Side-chain and backbone recognition of Ribonuclease P protein component 1 by a minibinder

An exposed protein surface that mixes aliphatic and charged side chains poses a problem of desolvation: a binder must cover the nonpolar groups while compensating any polar groups that it takes out of water. Such a surface, formed by strands, helices and loops, was the site examined here on Ribonuclease P protein component 1 from Thermoproteota.

Target sequence: MKINKKNLIYHEIIGLYVCIVKHLDPSIEGKCGKILYETKNTIIIETNKGKATILKKGAIFEIKIDNERVVVLGDNLIGRPEDRIKKILK

Starting minibinder, 81 residues: GRYRFILVAANGELIADETKEVNSEKEITEAMMNIWMKPAKVTDEEKEASKPSGGLLAMILANKRLIAKYDNPVIMVIKEQ

The predicted pose of the binder on its target:
């Protein structure tokens, strides 16, 4: 299964570039970076100032896929990739 | 510039599709939030209550309403020209 805009949240997002458009913690708004890995409740991104751990809950993320922007609420990305992918199988 | 905002569920179901003239990143963010809030029937009172959070609380509310009907919506933002 290949990554596309409609199944992004069911697939692995590691390696994609993300910006935090809005967050309940305003100190991290505007941070951008490559997603290094994720946990159930967080993503870890590589910014130009180092690694940042970002809570998924309460975030509006913009993920760049090819030349397009895909905007998703982090609340919809809660869970590990393997658990999210199970929802779209069979 | 001219931007198309497509709100779609993970199963491919189209929820909204709007094209707007926007001229800054701030306007893109505002347009995106409005297209998310409209099908969720976010009221003017709820939007007003969300202003201290820059609209974020209204977006979270809108998402809760949308996921009751649609599986995991996203917005695609496409520059048209």
């Amino acid at each position: 299964m290949k990554i596309n805009k409609k199944n992004l949240i069911y697939h692995e997002i590691i390696g994609l570039y993300v910006c935090i458009v809005k967050h309940l913690d305003p100190s991290i708004e505007g941070k951008c970076g490559k997603i290094l890995y994720e946990t159930k409740n967080t993503i870890i991104i590589e910014t130009n100032k180092g690694k940042a751990t970002i809570l998924k809950k309460g975030a509006i993320f913009e993920i760049k896929i090819d030349n397009e922007r895909v905007v998703v609420l982090g609340d919809n990305l809660i869970g590990r990739p393997e658990d999210r992918i199970k929802k779209i199988l069979k | 510039g001219r931007y198309r905002f497509i709100l779609v569920a993970a199963n491919g179901e189209l929820i909204a599709d709007e094209t707007k003239e926007v001229n800054s990143e701030k306007e893109i963010t505002e347009a995106m939030m409005n297209i998310w809030m409209k099908p969720a029937k976010v009221t003017d009172e709820e939007k007003e209550a969300s202003k201290p959070s820059g609209g974020l609380l209204a977006m979270i509310l809108a998402n809760k309403r949308l996921i009751a009907k649609y599986d995991n919506p996203v917005i695609m933002v496409i520059k048209e020209q």

All structures and outcomes reflected a computational prediction of the interface, and none was measured experimentally. Each mutant was made from the reference, the best design up to that point, and compared with it. Substitutions were always in the binder and were carried forward only where stated.

1. Tyr3→Ala/Ala9→Ser/Asn63→Leu altered two first-strand residues that grazed target Arg69 and Lys6, respectively, and a third-helix asparagine that lay against target Leu73 and hydrogen-bonded to Asn76. The mutant ranked far worse, with no reliable binding pose. Loss of the amide's hydrogen bond was a plausible cause, although the substitutions were not separated.

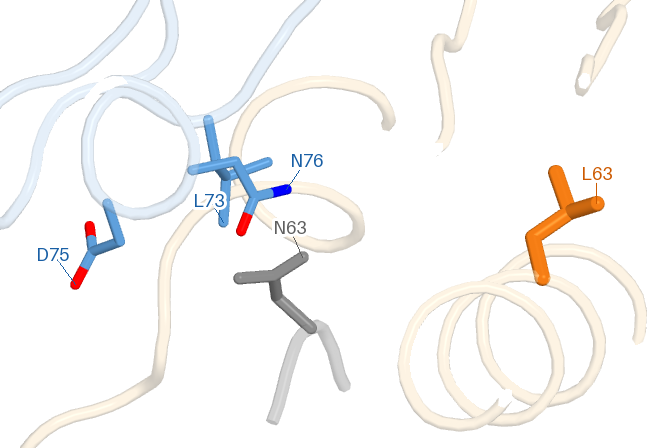
Asn63→Leu is overlaid on the reference pose, with the old side chain gray, the new one orange, and target Leu73, Asp75 and Asn76 blue. Only one of the repeated predictions is pictured each time, with dashes for its possible hydrogen bonds; the text goes by what most predictions agree on, which may be fewer bonds.

2. Met33→Trp enlarged a first-helix residue in marginal contact with target Ile60. Predicted binding was much weaker. The binder could not be placed with confidence, perhaps because a rigid indole did not fit where flexible methionine had.

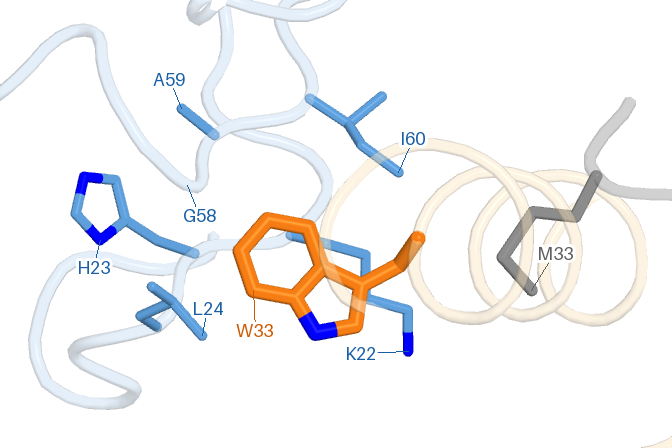
Met33→Trp is overlaid on the reference pose near target His23, Leu24 and Ile60.

3. Trp36→Phe reduced the first-helix aromatic that rested on target Leu73. This mutant ranked far below the reference. No dependable complex emerged, suggesting that a smaller ring could not replace the broad indole surface.

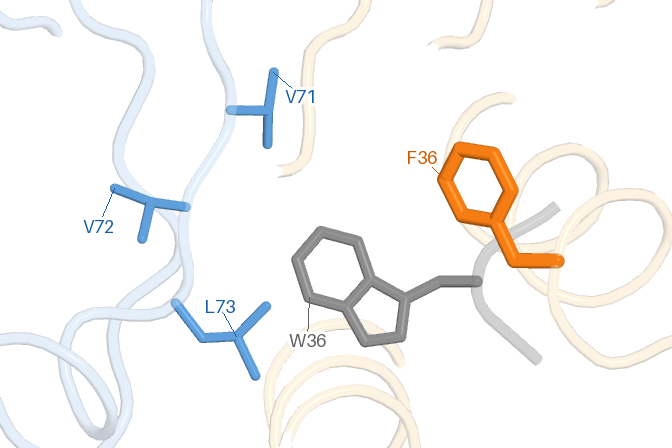
Trp36→Phe is overlaid on the reference pose beside target Val71, Val72 and Leu73.

4. Glu25→Pro removed a first-helix carboxylate that formed a salt bridge with target Arg69 and lay near the like-charged Glu62. The ranking was far worse and the pose uncertain. Either the lost ion pair or proline's backbone constraint could have been responsible.

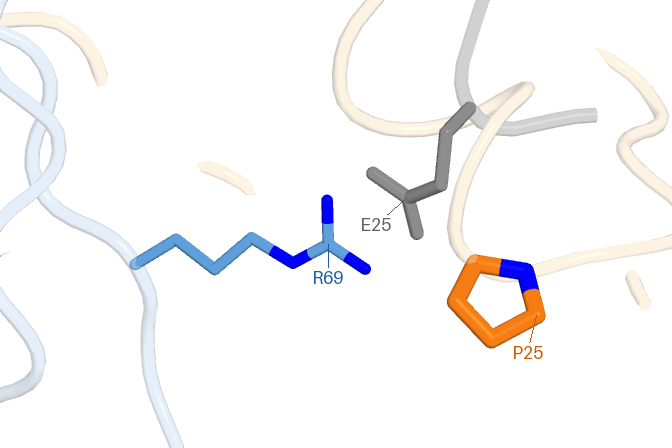
Glu25→Pro is overlaid on the reference pose beside target Arg69.

5. Ile75→Met changed a third-strand residue whose backbone hydrogen-bonded to that of target Val71. The mutant was predicted to bind more tightly and became the reference. The backbone bond persisted, while binder Trp36 gained packing on target Val71 and binder Val74 lost it on target Val70. Removing the β-branch may have let the interface settle differently.

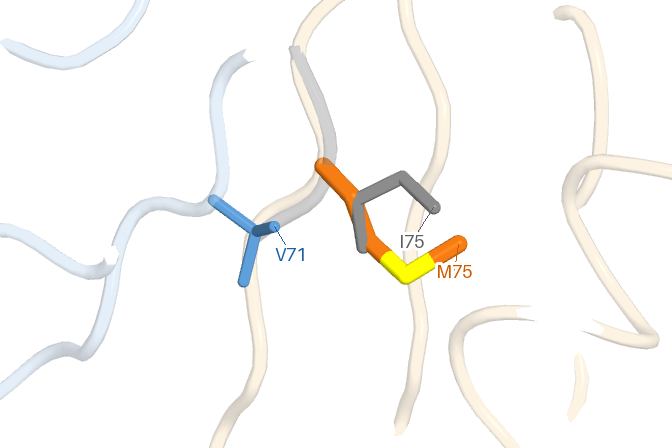
Ile75→Met is shown with target Val71.

6. Pro73→Leu replaced a loop residue just before the third strand that only brushed target Asn76. It ranked far worse and gave no trustworthy pose. So slight a contact did not explain the loss; proline may instead have maintained the loop's shape.

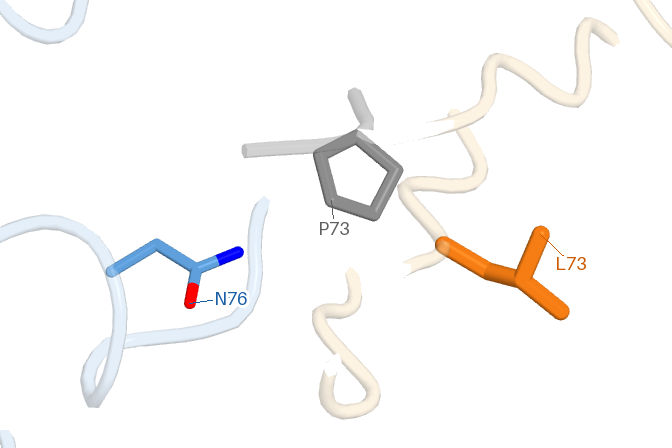
Pro73→Leu is overlaid on the reference pose near target Asn76.

7. Ala10→Gly/Leu57→Ile/Asp71→Glu affected a loop alanine packed against target Tyr10, a third-helix leucine grazing target Leu24, and a loop aspartate grazing target Tyr10. The ranking was essentially unchanged. The new residues made only glancing contacts with target Lys6, Leu24 and Lys87, respectively, consistent with peripheral roles.

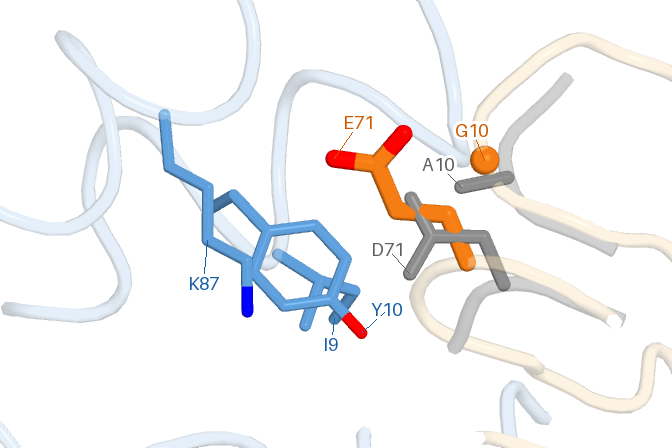
Ala10→Gly/Asp71→Glu is shown with target Ile9, Tyr10 and Lys87.

8. Ala10→Tyr enlarged the same loop residue, which lay against target Tyr10. Predicted binding stayed about level. The tyrosine contacted target Met1, Asn7, Tyr10, His11 and Ile88, hydrogen-bonding to Asn7 and His11, and binder Asn72 gained hydrogen bonds. Desolvation, or packing lost elsewhere on target Ile9 and Lys5, may have offset these additions.

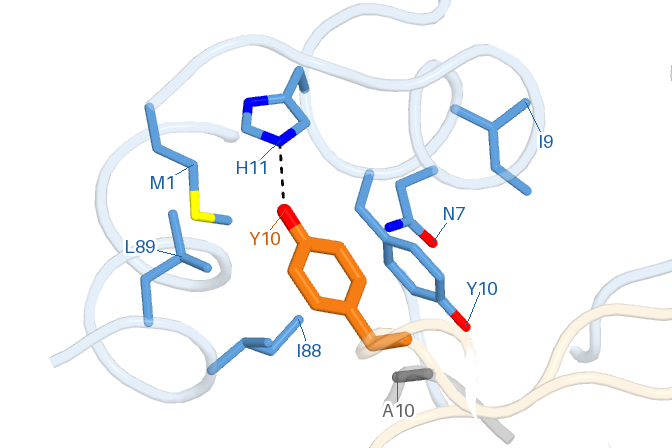
Ala10→Tyr is shown with target Met1, Asn7, Tyr10, His11 and Ile88.

9. Val77→Phe altered a third-strand residue that met target Arg69 through both packing and backbone hydrogen bonding. The mutant was predicted to bind more weakly. Phenylalanine kept both interactions and reached target Val71, and its neighbours gained packing, so the contacts did not account for the decline.

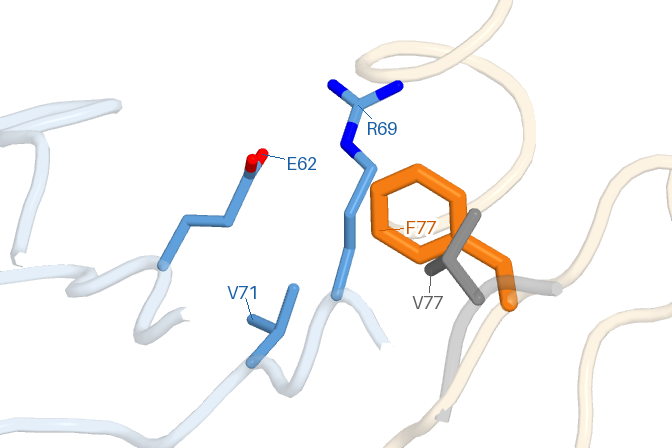
Val77→Phe is shown with target Glu62, Arg69 and Val71.

10. Glu25→Ile/Asp71→Pro/Val77→Ser replaced the glutamate and valine that engaged target Arg69, along with the aspartate skimming target Tyr10. The combination ranked far worse and lacked a credible pose. The missing salt bridge was one candidate cause, alongside a stiffened loop and serine's lower strand propensity.

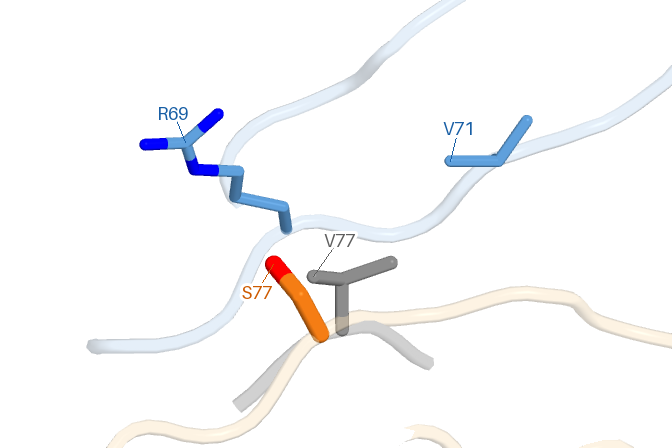
Val77→Ser is overlaid on the reference pose beside target Arg69 and Val71.

11. Glu25→Trp/Thr29→Lys/Leu56→Ile changed the ionic partner of target Arg69, a first-helix threonine grazing target Val21 and Lys22, and a third-helix leucine covering target Lys22, His23, Leu24 and Ile60. Much weaker binding was predicted. Binder Trp25 and Lys29 both met target Val21, while Ile56 covered target Leu24, Gly58 and Ile60. The lost salt bridge and repulsion between binder Lys29 and target Lys22 may have outweighed packing gained elsewhere.

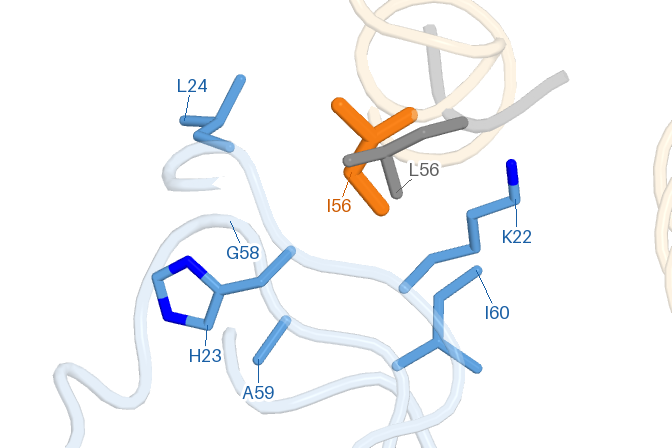
Leu56→Ile is shown with target Lys22, His23, Leu24, Gly58 and Ile60.

12. Asn63→Lys put a long cation in place of the amide that touched target Leu73 and hydrogen-bonded to Asn76. It ranked far worse, leaving the binding geometry unresolved. Together with mutant 1, this suggested a need for a compact, neutral hydrogen-bonding group.

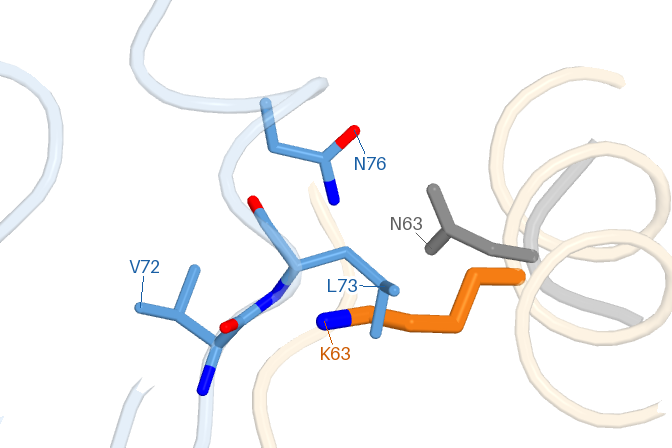
Asn63→Lys is overlaid on the reference pose beside target Val72, Leu73 and Asn76.

13. Val77→Glu introduced a charge at the strand position paired with target Arg69. The mutant ranked better and was adopted as the reference. Glu77 lay against target Lys5 and Glu68, despite the latter's like charge. The backbone bond to target Val71 passed from binder Met75 to Met76, Met75 packed against target Val70, and binder Val74 gained a backbone hydrogen bond to target Asn76. The strand had apparently slipped by one residue into a more favourable register.

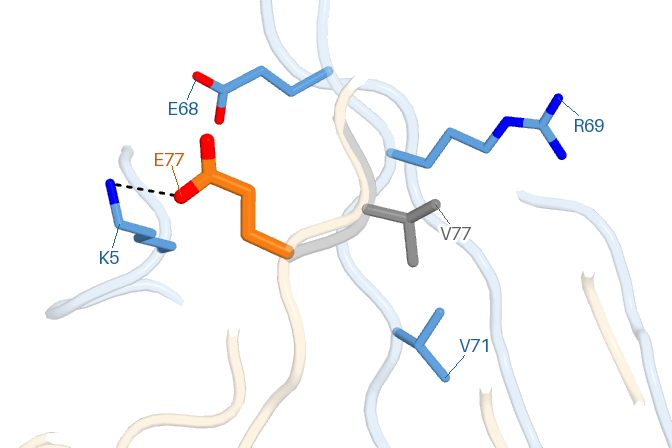
Val77→Glu is shown with target Lys5, Glu68, Arg69 and Val71.

14. Ile60→Trp added bulk at a third-helix position in light contact with target Gly58 and Leu73. Predicted binding weakened. The indole hydrogen-bonded to target Asp75, which presumably did not repay the cost of accommodating the ring.

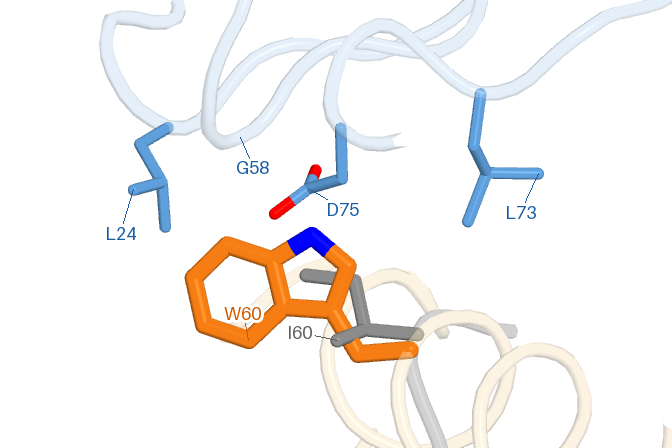
Ile60→Trp is shown with target Leu24, Gly58, Leu73 and Asp75.

15. Glu25→Leu exchanged the carboxylate paired with target Arg69 for a nonpolar group. The mutant ranked far worse and could not be reliably positioned. Because leucine suits helices, this implicated the salt bridge more directly than proline had.

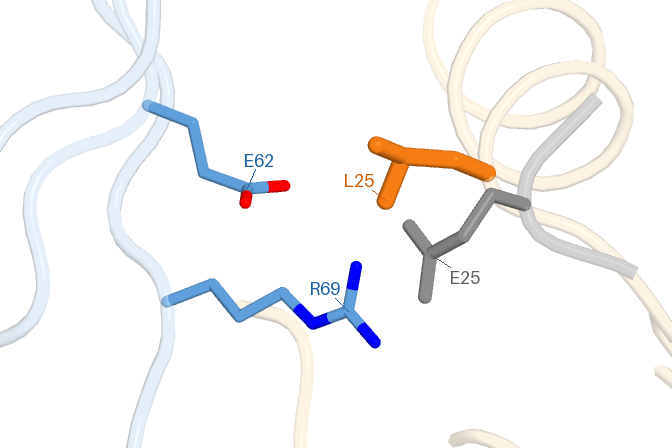
Glu25→Leu is overlaid on the reference pose beside target Glu62 and Arg69.

16. Lys26→Glu/Leu56→Val/Glu77→Ile changed a first-helix lysine without a persistent partner, the leucine spanning target Lys22, His23, Leu24, Gly58 and Ile60, and the glutamate beside target Lys5 and Glu68. The result ranked worse. Val56 no longer reached target Ile60, Ile77 paired with the backbone of target Arg69, and binder Met76 lost its bond to target Val71. Both reduced coverage and an apparent return to the earlier register could have contributed.

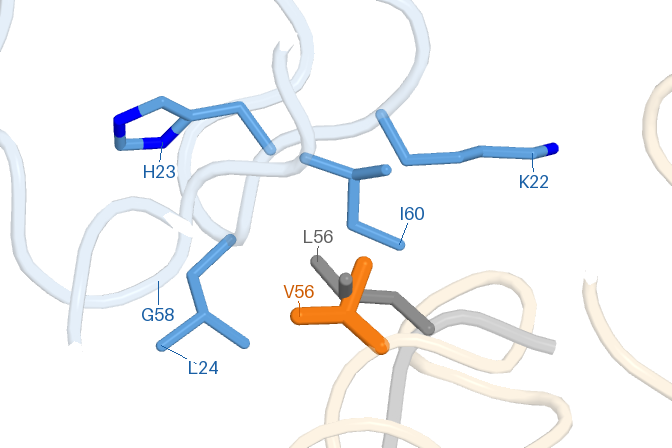
Leu56→Val is shown with target Lys22, His23, Leu24, Gly58 and Ile60.

17. Ile67→Val/Asp71→Gly/Met75→Asn altered a third-helix residue grazing target Asn76, a loop aspartate by then without stable contacts, and the methionine against target Lys5, Ile9 and Val70. Tighter binding was predicted, and all three substitutions were carried forward. Asn75 packed against target Ile9, Val70 and Val72 and hydrogen-bonded to Tyr10, while binder Pro73 settled onto target Asn76 and Ile88. Val67 and Gly71 added no contacts. The new hydrogen bond or a more flexible loop may have helped, but neither was tested alone.

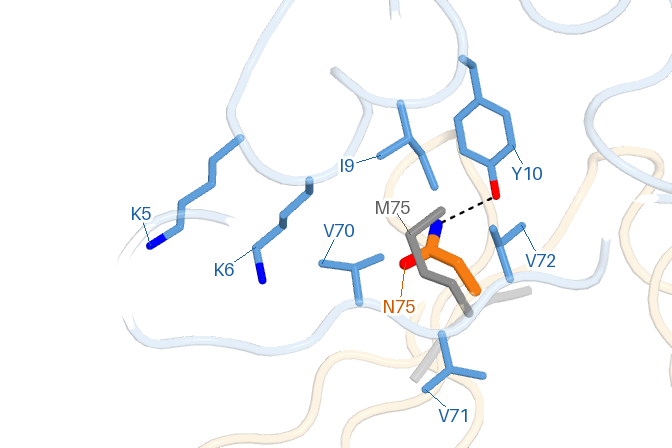
Met75→Asn is shown with target Ile9, Tyr10, Val70 and Val72.

18. Met76→Val introduced a β-branch at the residue whose backbone paired with target Val71. This mutant ranked far worse, and no convincing pose was found. The backbone contact alone did not explain the side-chain preference, though valine might have disturbed the binder's own packing or strand register.

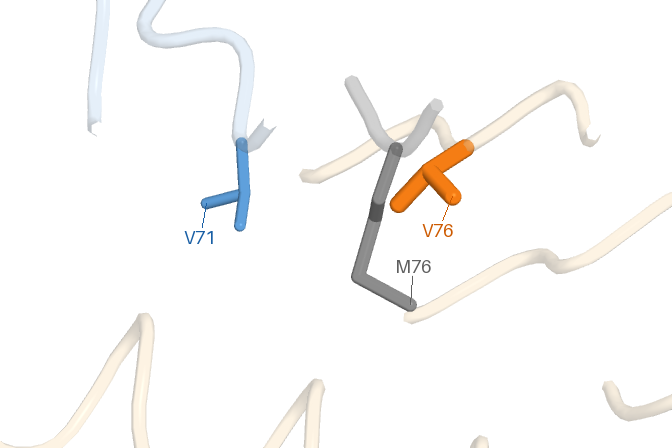
Met76→Val is shown with target Val71.

19. Glu77→Ile removed a carboxylate that now formed a salt bridge with target Lys6 while remaining near Glu68. Predicted binding was about the same. Isoleucine packed against both target residues, so lost attraction may have been balanced by relieved repulsion and new packing. In contrast to mutant 16, the strand showed no sign of slipping back.

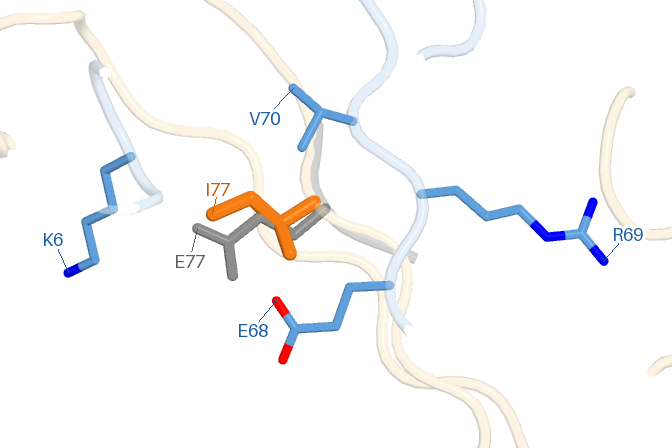
Glu77→Ile is shown with target Lys6, Glu68, Arg69 and Val70.

The best design overall was mutant 17, which carried Ile67→Val/Asp71→Gly/Ile75→Asn/Val77→Glu relative to the start. It ranked far better than the starting design, and its interface was predicted with confidence.

Final sequence: GRYRFILVAANGELIADETKEVNSEKEITEAMMNIWMKPAKVTDEEKEASKPSGGLLAMILANKRLVAKYGNPVNMEIKEQ

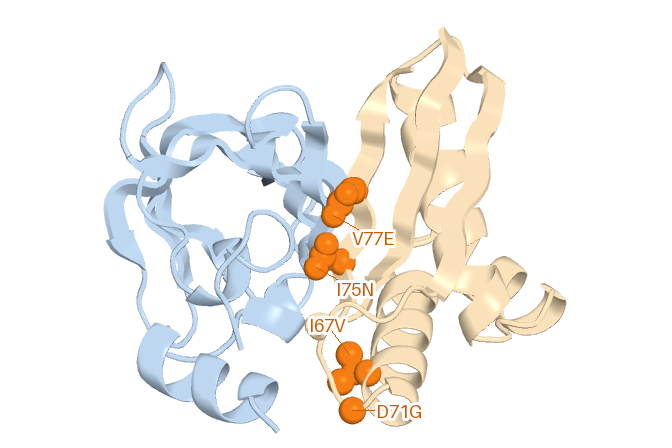
The final complex is shown with the target pale blue, the binder pale orange, and side chains differing from the start as orange spheres.

Taken together, the predictions favoured a binder strand paired along the target's strand, with the backbones of binder Met76 and Ile78 bonded to target Val71 and Arg69, respectively. Binder Val74 and Asn75 secured one end through hydrogen bonds around target Tyr10 and Asn76, and binder Lys79 formed a salt bridge with target Glu68 at the other. Glutamate at binder position 77 appeared to establish this register, although isoleucine served about as well in the final background.

From the binder's helices, the predictions favoured an acid at position 25 for target Arg69, a broad indole at 36 over target Val71 and Leu73, and a small amide at 63 for target Asn76. Leucine at 56 covered target Lys22 to Leu24 and Ile60, though it was varied only in combination, and binder Met32 and Met59 supplied further nonpolar packing. The changes to avoid were removal of the charge at 25, a smaller ring at 36, lysine at 63, bulky aromatics at 33, 60 or 77, leucine in place of Pro73, and valine at 76. Additional contacts alone did not reliably strengthen predicted binding.